# Mutating a minibinder against a Streptomyces NUDIX hydrolase

The target is a NUDIX hydrolase from Streptomyces. Its binding site spans strands, helices and loops, and offers both nonpolar side chains and hydrogen-bonding groups to an 81-residue helical minibinder.

Target sequence: MTSVWLPPEEYLATLPKATMYGCLFFTDSEGRPLQLRSSVDPGLWQFPGGNTDPGETPWQTAVRETREETGIVFTGRPRLLATHFLPPGGVWTVSKVGFVFDGGTLTDEELSRIVLDPAEHCEWQVRSMEGWAPALGTATWERLAAVNAARATGVPAYLETTFEVCM

Starting binder: MEQTAEELARQILFQFQFGGTFRDLEKFLAHYIFKQLGDDDKRFRKKFERFKRKLRRGELTFDDLLELLEDMQEAVRRARR

Structure prediction before any mutation:
């Protein structure tokens, strides 16, 4: 099998696959993280962002999805806070690689202008880290904590999250 | 196949909490479900179209997802008899 020549597109089809996501991490002027409440699963809070479209970099995705989901137009340069690897698991048969970039600080005026897409998110909030802790599951808390710390230290985090189906 | 609809819903939503959008969820469910059912379950297609409308309007609940997945699992069992 490995000795058989394949045309380039057939060879590429044999390689492990991953998709990507890109998000922006925002806080208010007091350093309280912004999160959006999922309409599909209201127990989930997310950063603005989404899965990449064909041909996009994760940075392009983060900026585009943020505008679509909140109306916020981010114009700064990419500053990475975390990379996030999710191996395949369960029904999800490819890996996912996430990139969380620094969105900086939003003023009260900028926050007041958020316009959500109700198909995606039903609510937005800023809360202290202490306020977020009881609202998040293990994986989402670990990501938020790592990203918030990376902004403070200037050292990007590397995260892995697996879906443990006790399977 | 012996997995409960709730377990399946949790697996699907776990991956979508990191970067997933309603468009991605809709596409994933369409591929996943119709790979299981094949082409000809018109009754289920009507249910899925109603589900998609709720999703697009931001009116979808977790119970709606559970019901869809339970209905899919029953339809798969029917198709295999």
């Amino acid at each position: 099998m490995t000795s058989v020549w394949l045309p380039p597109e057939e060879y590429l089809a044999t390689l492990p696959k991953a998709t990507m996501y890109g998000c922006l991490f925002f806080t208010d002027s007091e350093g309280r993280p912004l999160q959006l409440r999922s309409s599909v699963d209201p127990g989930l809070w997310q950063f603005p962002g989404g899965n990449t479209d064909p041909g996009e970099t994760p940075w392009q995705t983060a900026v585009r999805e943020t505008r679509e989901e909140t109306g916020i137009v981010f114009t700064g340069r990419p500053r990475l806070l975390a990379t996030h690897f999710l191996p395949p698991g369960g029904v999800w048969t490819v890996s996912k690689v996430g990139f969380v970039f620094d969105g900086g600080t939003l003023t009260d005026e900028e926050l007041s202008r958020i316009v959500l897409d109700p198909a995606e998110h039903c609510e937005w909030q800023v809360r202290s880290m202490e306020g977020w802790a009881p609202a998040l599951g293990t994986a989402t808390w670990e990501r938020l904590a790592a990203v918030n710390a990376a902004r403070a230290t200037g050292v990007p985090a590397y995260l892995e999250t697996t879906f443990e189906v006790c399977m | 196949m012996e997995q409960t609809a709730e377990e399946l819903a949790r697996q699907i939503l776990f991956q979508f909490q990191f970067g997933g959008t309603f468009r991605d969820l809709e596409k994933f469910l369409a591929h996943y479900i119709f790979k299981q059912l094949g082409d000809d379950d018109k009754r289920f297609r009507k249910k899925f179209e109603r589900f998609k409308r709720k999703l697009r309007r931001g009116e979808l609940t977790f119970d709606d997802l559970l019901e869809l997945l339970e209905d899919m699992q029953e339809a798969v069992r029917r198709a295999r008899r």

All structures and outcomes here come from a model's prediction of the interface, not from measurement. Each round mutates the binder's running best and is compared with it.

## Round 1: p.Phe22Asn

What happens when p.Phe22Asn trades a ring for a small amide in helix 2?

Prediction: A gain, giving a new running best. Phenylalanine lies against target Ala119 and Glu120. Asparagine hydrogen-bonds to the backbone of both and also contacts target Val40, suggesting that this loop suits a polar partner.

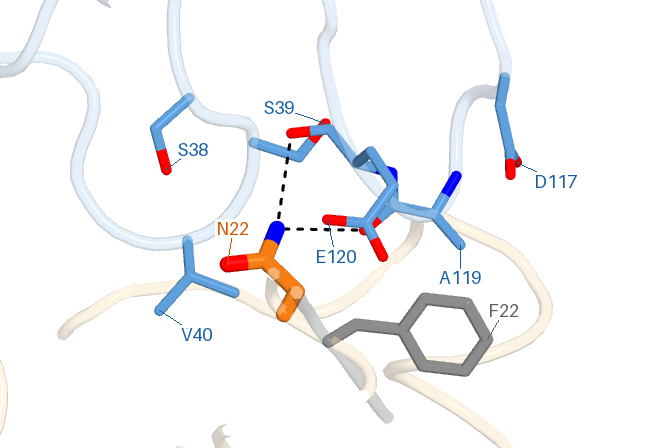
Binder p.Phe22Asn, old side chain gray and new orange, with target residues including Val40, Ala119 and Glu120 in blue. Here and below, any dashes link polar atoms that lie close in one sampled model; only those that persist from model to model count as bonds in the text.

## Round 2: p.Glu7Asp and p.Phe16Ile

Can helix 1 take two smaller side chains, p.Glu7Asp and p.Phe16Ile?

Prediction: The rank is about the same, so neither is kept. Position 7 gives up a marginal contact with target Met167. Position 16 leaves target Trp92 but retains its backbone hydrogen bond to target Gln46, so its ring appears dispensable.

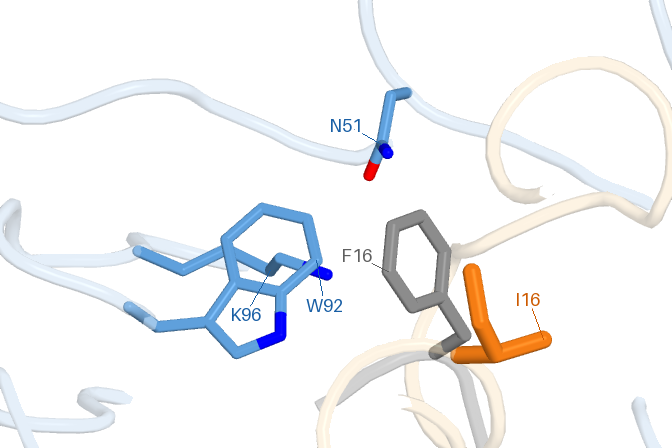
Binder p.Phe16Ile near target Asn51, Trp92 and Lys96.

## Round 3: p.Arg81Gln

Does neutralizing the last side chain with p.Arg81Gln matter?

Prediction: There is no appreciable change, and the running best stays. Neither residue holds a steady contact with the target. Elsewhere, binder Gln11 loses contacts with target Gly90 and Val91 at no evident cost.

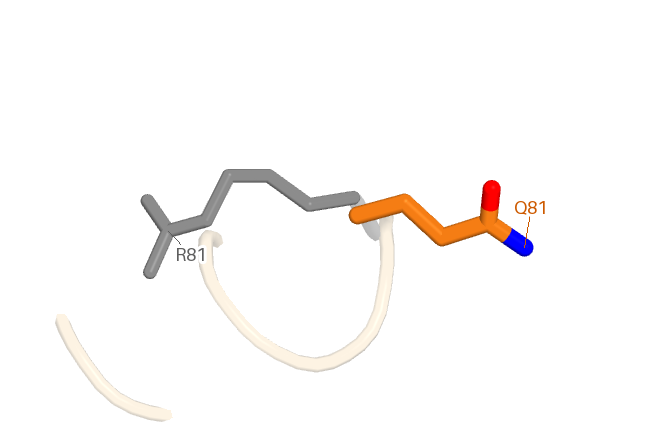
Binder p.Arg81Gln, with no target residue close enough to show.

## Round 4: p.Gln17Asn

What if p.Gln17Asn shortens an amide in helix 1?

Prediction: The design ranks about level and is set aside. Both residues rest on target Leu44 and make a backbone hydrogen bond to target Gln46, so the extra carbon seems unnecessary.

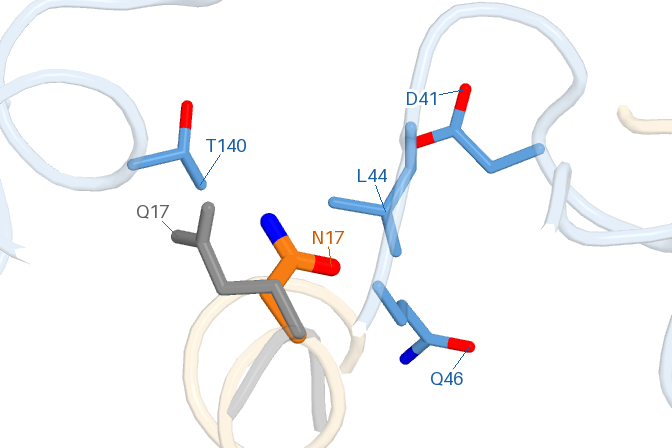
Binder p.Gln17Asn near target Leu44 and Gln46.

## Round 5: p.Phe28Met

Can a flexible chain replace a helix 2 ring, as in p.Phe28Met?

Prediction: The modelled interaction gets weaker, so phenylalanine stays. The ring covers target Val91 and Trp92, whereas methionine reaches only Trp92, and binder Gln17 loses its bond to target Gln46. A broad, rigid ring may fit this nonpolar patch better.

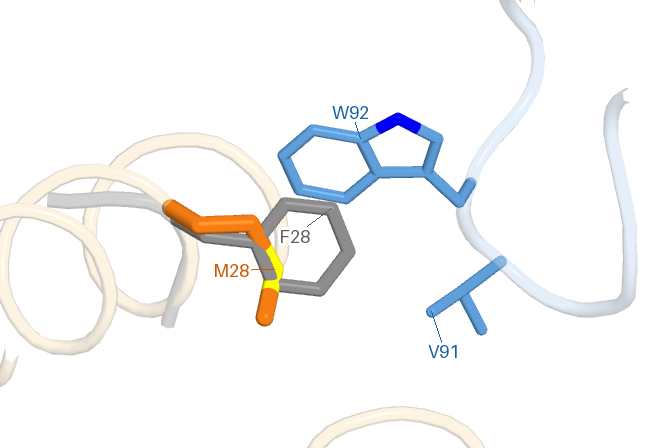
Binder p.Phe28Met beside target Val91 and Trp92.

## Round 6: p.Leu60Tyr

How does a larger loop residue, p.Leu60Tyr, fare?

Prediction: It ranks lower and is dropped. Both side chains meet target Val40, so the contacts do not explain the loss.

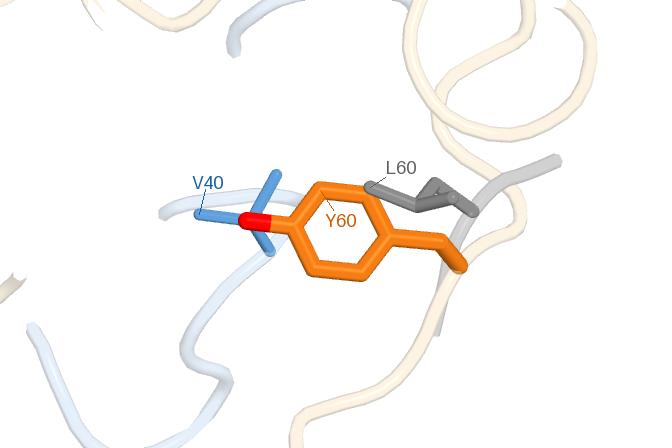
Binder p.Leu60Tyr beside target Val40.

## Round 7: p.Gly19Leu and p.Arg23Leu

What do two added leucines, p.Gly19Leu and p.Arg23Leu, bring?

Prediction: The pair is computed to be unfavorable and is discarded. In the binder's loop, Leu19 reaches target Tyr21, Gly49 and Gly50 and bonds to target Gln46, but glycine's backbone pairing with target Asn51 disappears. Neighboring binder Phe18 loses target Tyr21 and Lys96 while gaining other contacts. Binder Leu23 keeps the backbone bond to target Glu120 and adds target Ala119. Bulk may reshape the loop, though neither mutation is isolated.

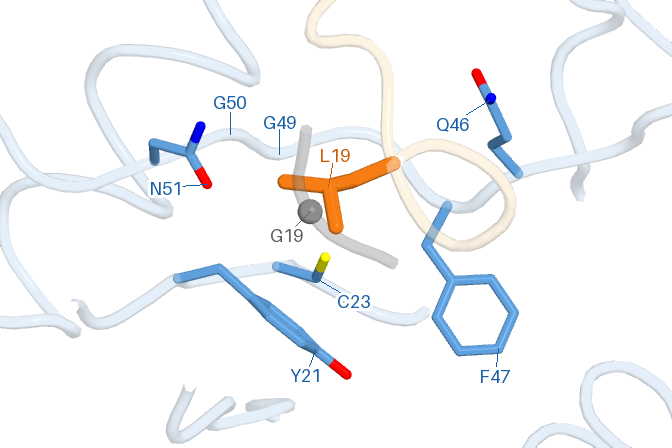
Binder p.Gly19Leu among target Tyr21, Gln46, Gly49, Gly50 and Asn51.

## Round 8: p.Asn22His and p.Arg23Lys

Are p.Asn22His and p.Arg23Lys like-for-like exchanges in helix 2?

Prediction: Together they bring a loss, and neither is kept. Histidine hydrogen-bonds to target Glu120 but lacks asparagine's side-chain bonds to the target backbone and its contact with target Val40. Position 23 also loses its backbone bond to target Glu120. Geometry seems to matter here beyond polarity alone.

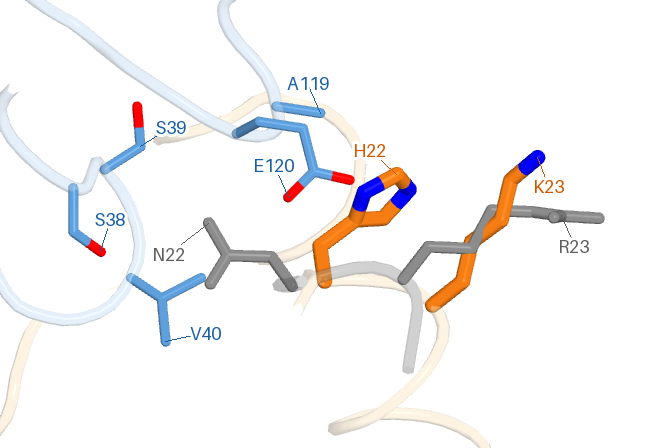
Binder p.Asn22His and p.Arg23Lys near target Val40, Ala119 and Glu120.

## Round 9: p.Phe16Ile and p.Thr21Ile

What follows from two isoleucines, p.Phe16Ile and p.Thr21Ile?

Prediction: The design ranks lower, leaving the running best in place. Position 16 again leaves target Trp92. Binder Thr21 skirts target Glu65, Glu69 and Glu120, while its replacement settles against Glu120. Since round 2 tolerates p.Phe16Ile, a nonpolar group near these acids is the likelier cause, though it is not tested alone.

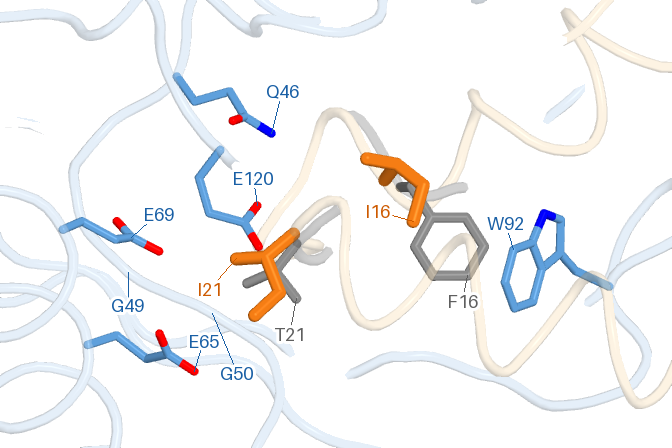
Binder p.Thr21Ile and p.Phe16Ile with target Glu65, Glu69, Trp92 and Glu120.

## Round 10: p.Gly58Phe

What happens when p.Gly58Phe gives a loop glycine a ring?

Prediction: A large loss, so glycine stays. Glycine only grazes target Pro118 and Ala119, while phenylalanine presses against both, so lost contact is no explanation. The loop may need glycine's small size or its unusual backbone angles.

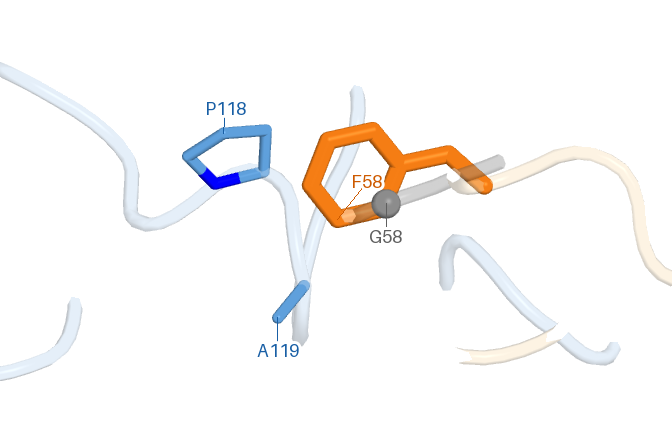
Binder p.Gly58Phe beside target Pro118 and Ala119.

## Round 11: p.Gln15Lys

How does helix 1 respond to the positive charge of p.Gln15Lys?

Prediction: The rank hardly moves, and lysine is not kept. It preserves glutamine's contacts with target Trp92 and Lys96, adds target Leu86, and bonds to the backbone of target Pro87 and Val94. Losses elsewhere, including binder Gln17's bond to target Gln46, may offset these additions.

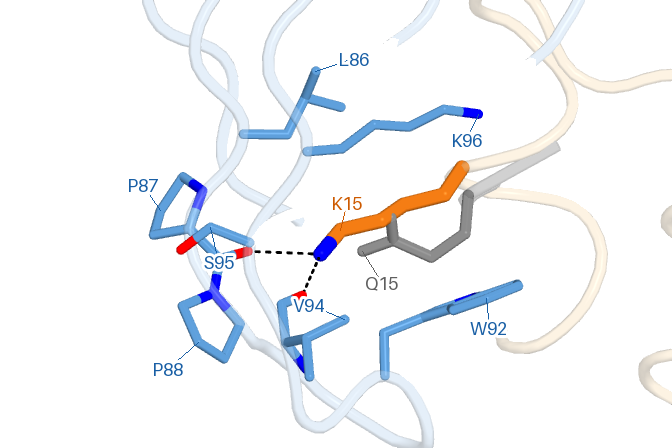
Binder p.Gln15Lys among target Leu86, Pro87, Trp92, Val94 and Lys96.

## Round 12: p.Glu7Asp and p.Arg10Lys

Do the charge-preserving p.Glu7Asp and p.Arg10Lys shift anything?

Prediction: They are computed to be about neutral and are left behind. Faint contacts with target Met167 and Phe163, respectively, vanish, which suggests that they contribute little.

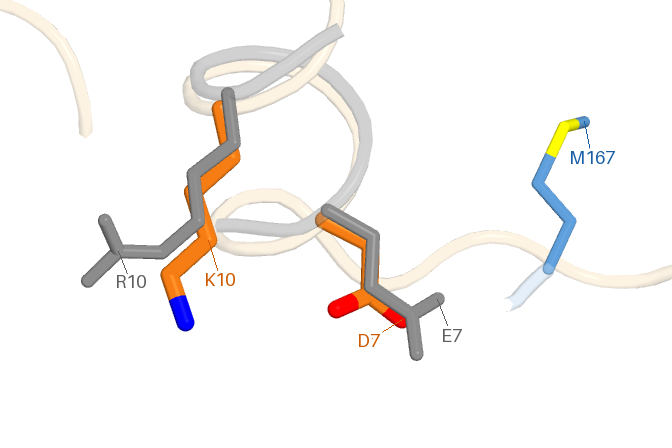
Binder p.Glu7Asp and p.Arg10Lys with target Met167.

## Round 13: p.Gln11Glu and p.Gln15Ala

What if helix 1 exchanges two amides through p.Gln11Glu and p.Gln15Ala?

Prediction: The modelled interaction gets stronger, and both join the running best. Glutamate keeps the contact with target Phe163 and the bond to target Val91's backbone. Alanine retains target Trp92 and the backbone bond to target Lys96, so length seems unnecessary there. Binder Ile12 gains target Val91, but several other contacts disappear, including binder Phe28's with target Trp92. The contacts do not clearly explain the gain, and neither mutation earns sole credit.

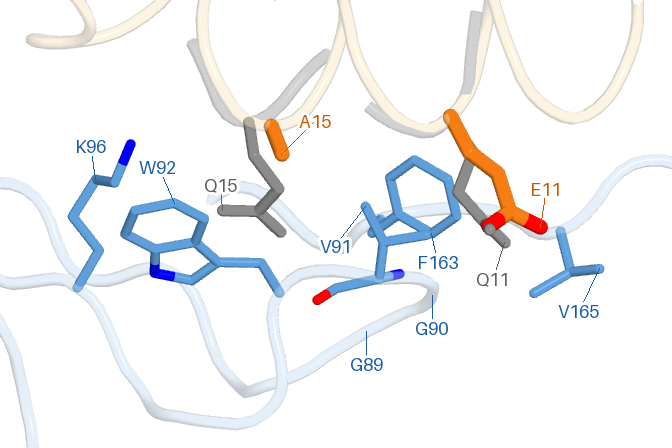
Binder p.Gln11Glu and p.Gln15Ala near target Val91, Trp92, Lys96 and Phe163.

## Round 14: p.Phe28Tyr and p.Arg57Val

What comes of adding a hydroxyl with p.Phe28Tyr and removing a charge with p.Arg57Val?

Prediction: Essentially a tie, so the running best stands. Tyrosine trades packing against target Val91 for a hydrogen bond to its backbone, while position 57 stays at the fringe of target Pro118. Taken with round 5, this hints that binder position 28 prefers an aromatic ring.

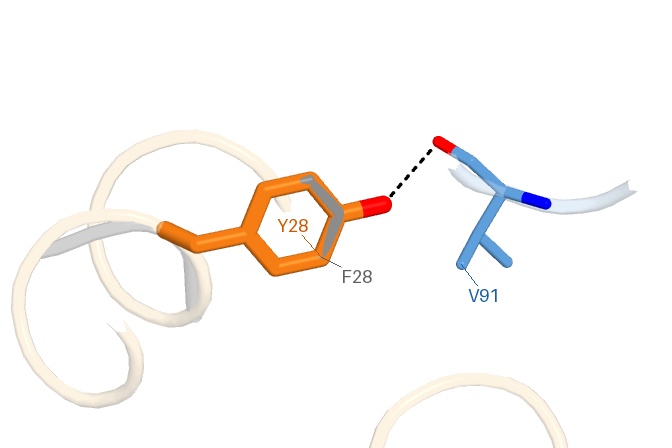
Binder p.Phe28Tyr beside target Val91.

## Round 15: p.Leu60Ala and p.Phe62Leu

Where does trimming two nonpolar residues, p.Leu60Ala and p.Phe62Leu, lead?

Prediction: The pair is computed to be favorable and is carried forward. Position 60 largely releases target Val40. In helix 4, where phenylalanine only brushes that valine, leucine now pairs with it backbone to backbone and nestles against it and target Asp41. Less bulk may let the helix approach, although the two effects cannot be separated.

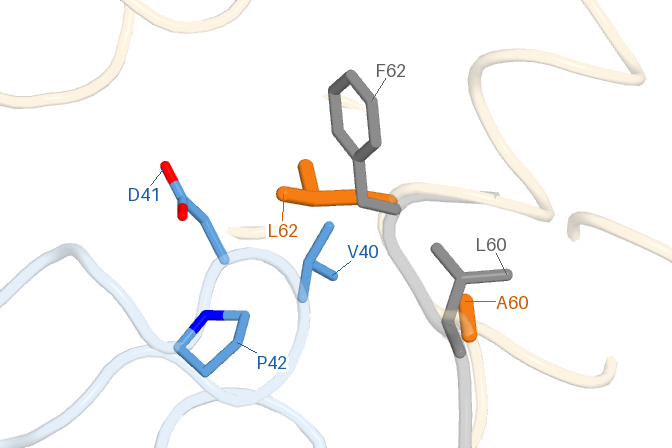
Binder p.Phe62Leu and p.Leu60Ala near target Val40, Asp41 and Pro42.

## Round 16: p.Arg43Glu and p.Leu55Val

Does altering helix 3 with p.Arg43Glu and p.Leu55Val register?

Prediction: The rank is much the same, and neither is kept. Position 43 has no lasting target contact with either charge, and position 55 remains peripheral to target Val40 and Ala119.

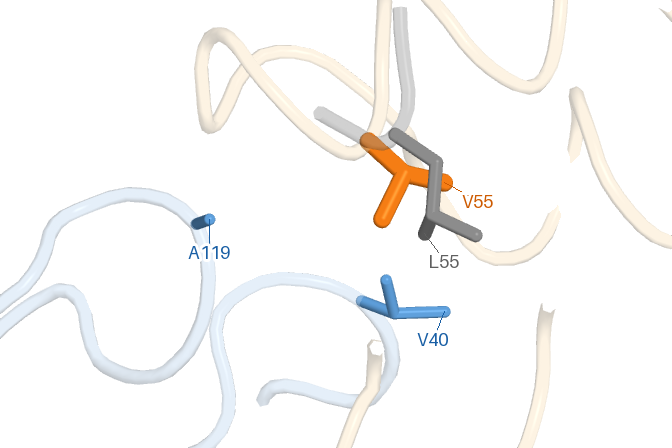
Binder p.Leu55Val near target Val40 and Ala119.

## Round 17: p.Glu7Asp and p.Gln17Tyr

How about a shorter acid, p.Glu7Asp, with a new ring, p.Gln17Tyr?

Prediction: The modelled interaction holds steady, and the running best is unchanged. Either acid contacts target Cys166. Tyrosine, like glutamine and asparagine, meets target Leu44 and keeps the backbone bond to target Gln46, which may explain this position's tolerance.

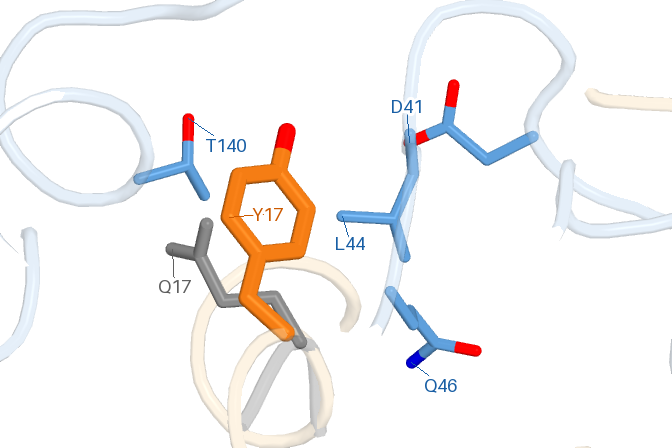
Binder p.Gln17Tyr near target Leu44 and Gln46.

## Round 18: p.Leu55Val

What does p.Leu55Val do alone?

Prediction: It ranks about equal and is not adopted. A slight contact with target Val40 fades and, as in round 16, binder Asn22 loses its hydrogen bond to target Ser39 without apparent penalty.

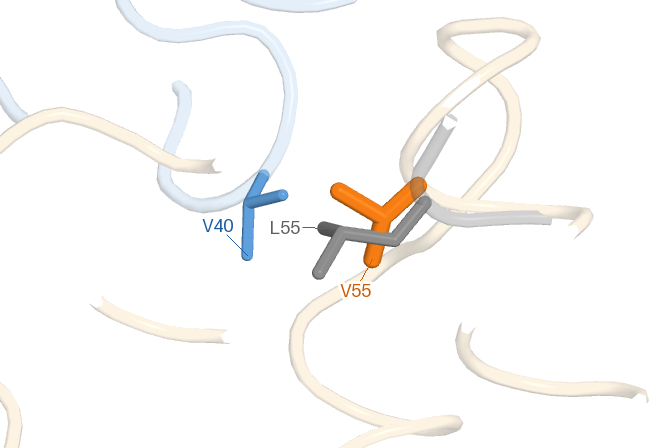
Binder p.Leu55Val beside target Val40.

## The resulting design

The overall best comes from round 15 and carries p.Gln11Glu, p.Gln15Ala, p.Phe22Asn, p.Leu60Ala and p.Phe62Leu. It ranks far higher than the start, and its interface is predicted with confidence.

Final binder: MEQTAEELAREILFAFQFGGTNRDLEKFLAHYIFKQLGDDDKRFRKKFERFKRKLRRGEATLDDLLELLEDMQEAVRRARR

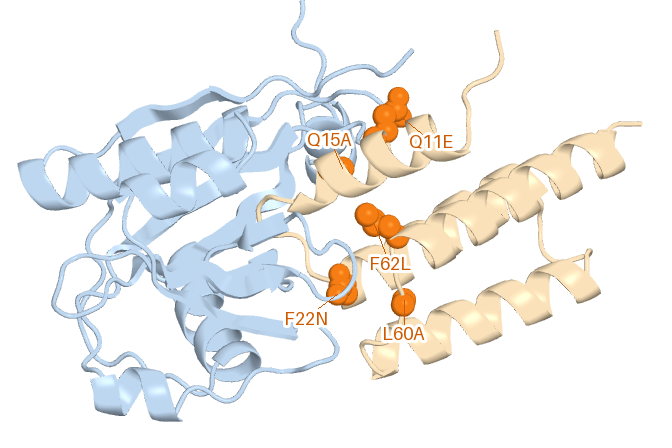
The final complex, target pale blue and binder pale orange, with side chains that differ from the start as orange spheres.

## What does this target want from a binder?

In the modelled complex, binder Phe18 sits among target Tyr21, His84, Leu86, Ala139, Thr140 and Arg143. Binder Phe14 covers target Thr161 to Phe163, and binder Asp24 bonds to target Asn51. None of these three is mutated, so their importance is inferred from contacts.

The predictions favor asparagine at binder position 22, bonding to the target backbone around Ala119, and an aromatic ring at 28 beside target Val91. As pairs, they favor binder Glu11 with Ala15 along target Val91 and Trp92, and binder Ala60 with Leu62 at target Val40.

They disfavor a ring at binder position 58 most strongly, along with tyrosine at 60 and methionine at 28. Paired mutations also counsel against bulk at 19, a nonpolar residue at 21 and disturbing the bonds at 22 and 23. Overall, the predictions seem to reward well-placed backbone hydrogen bonds more than added side-chain contact.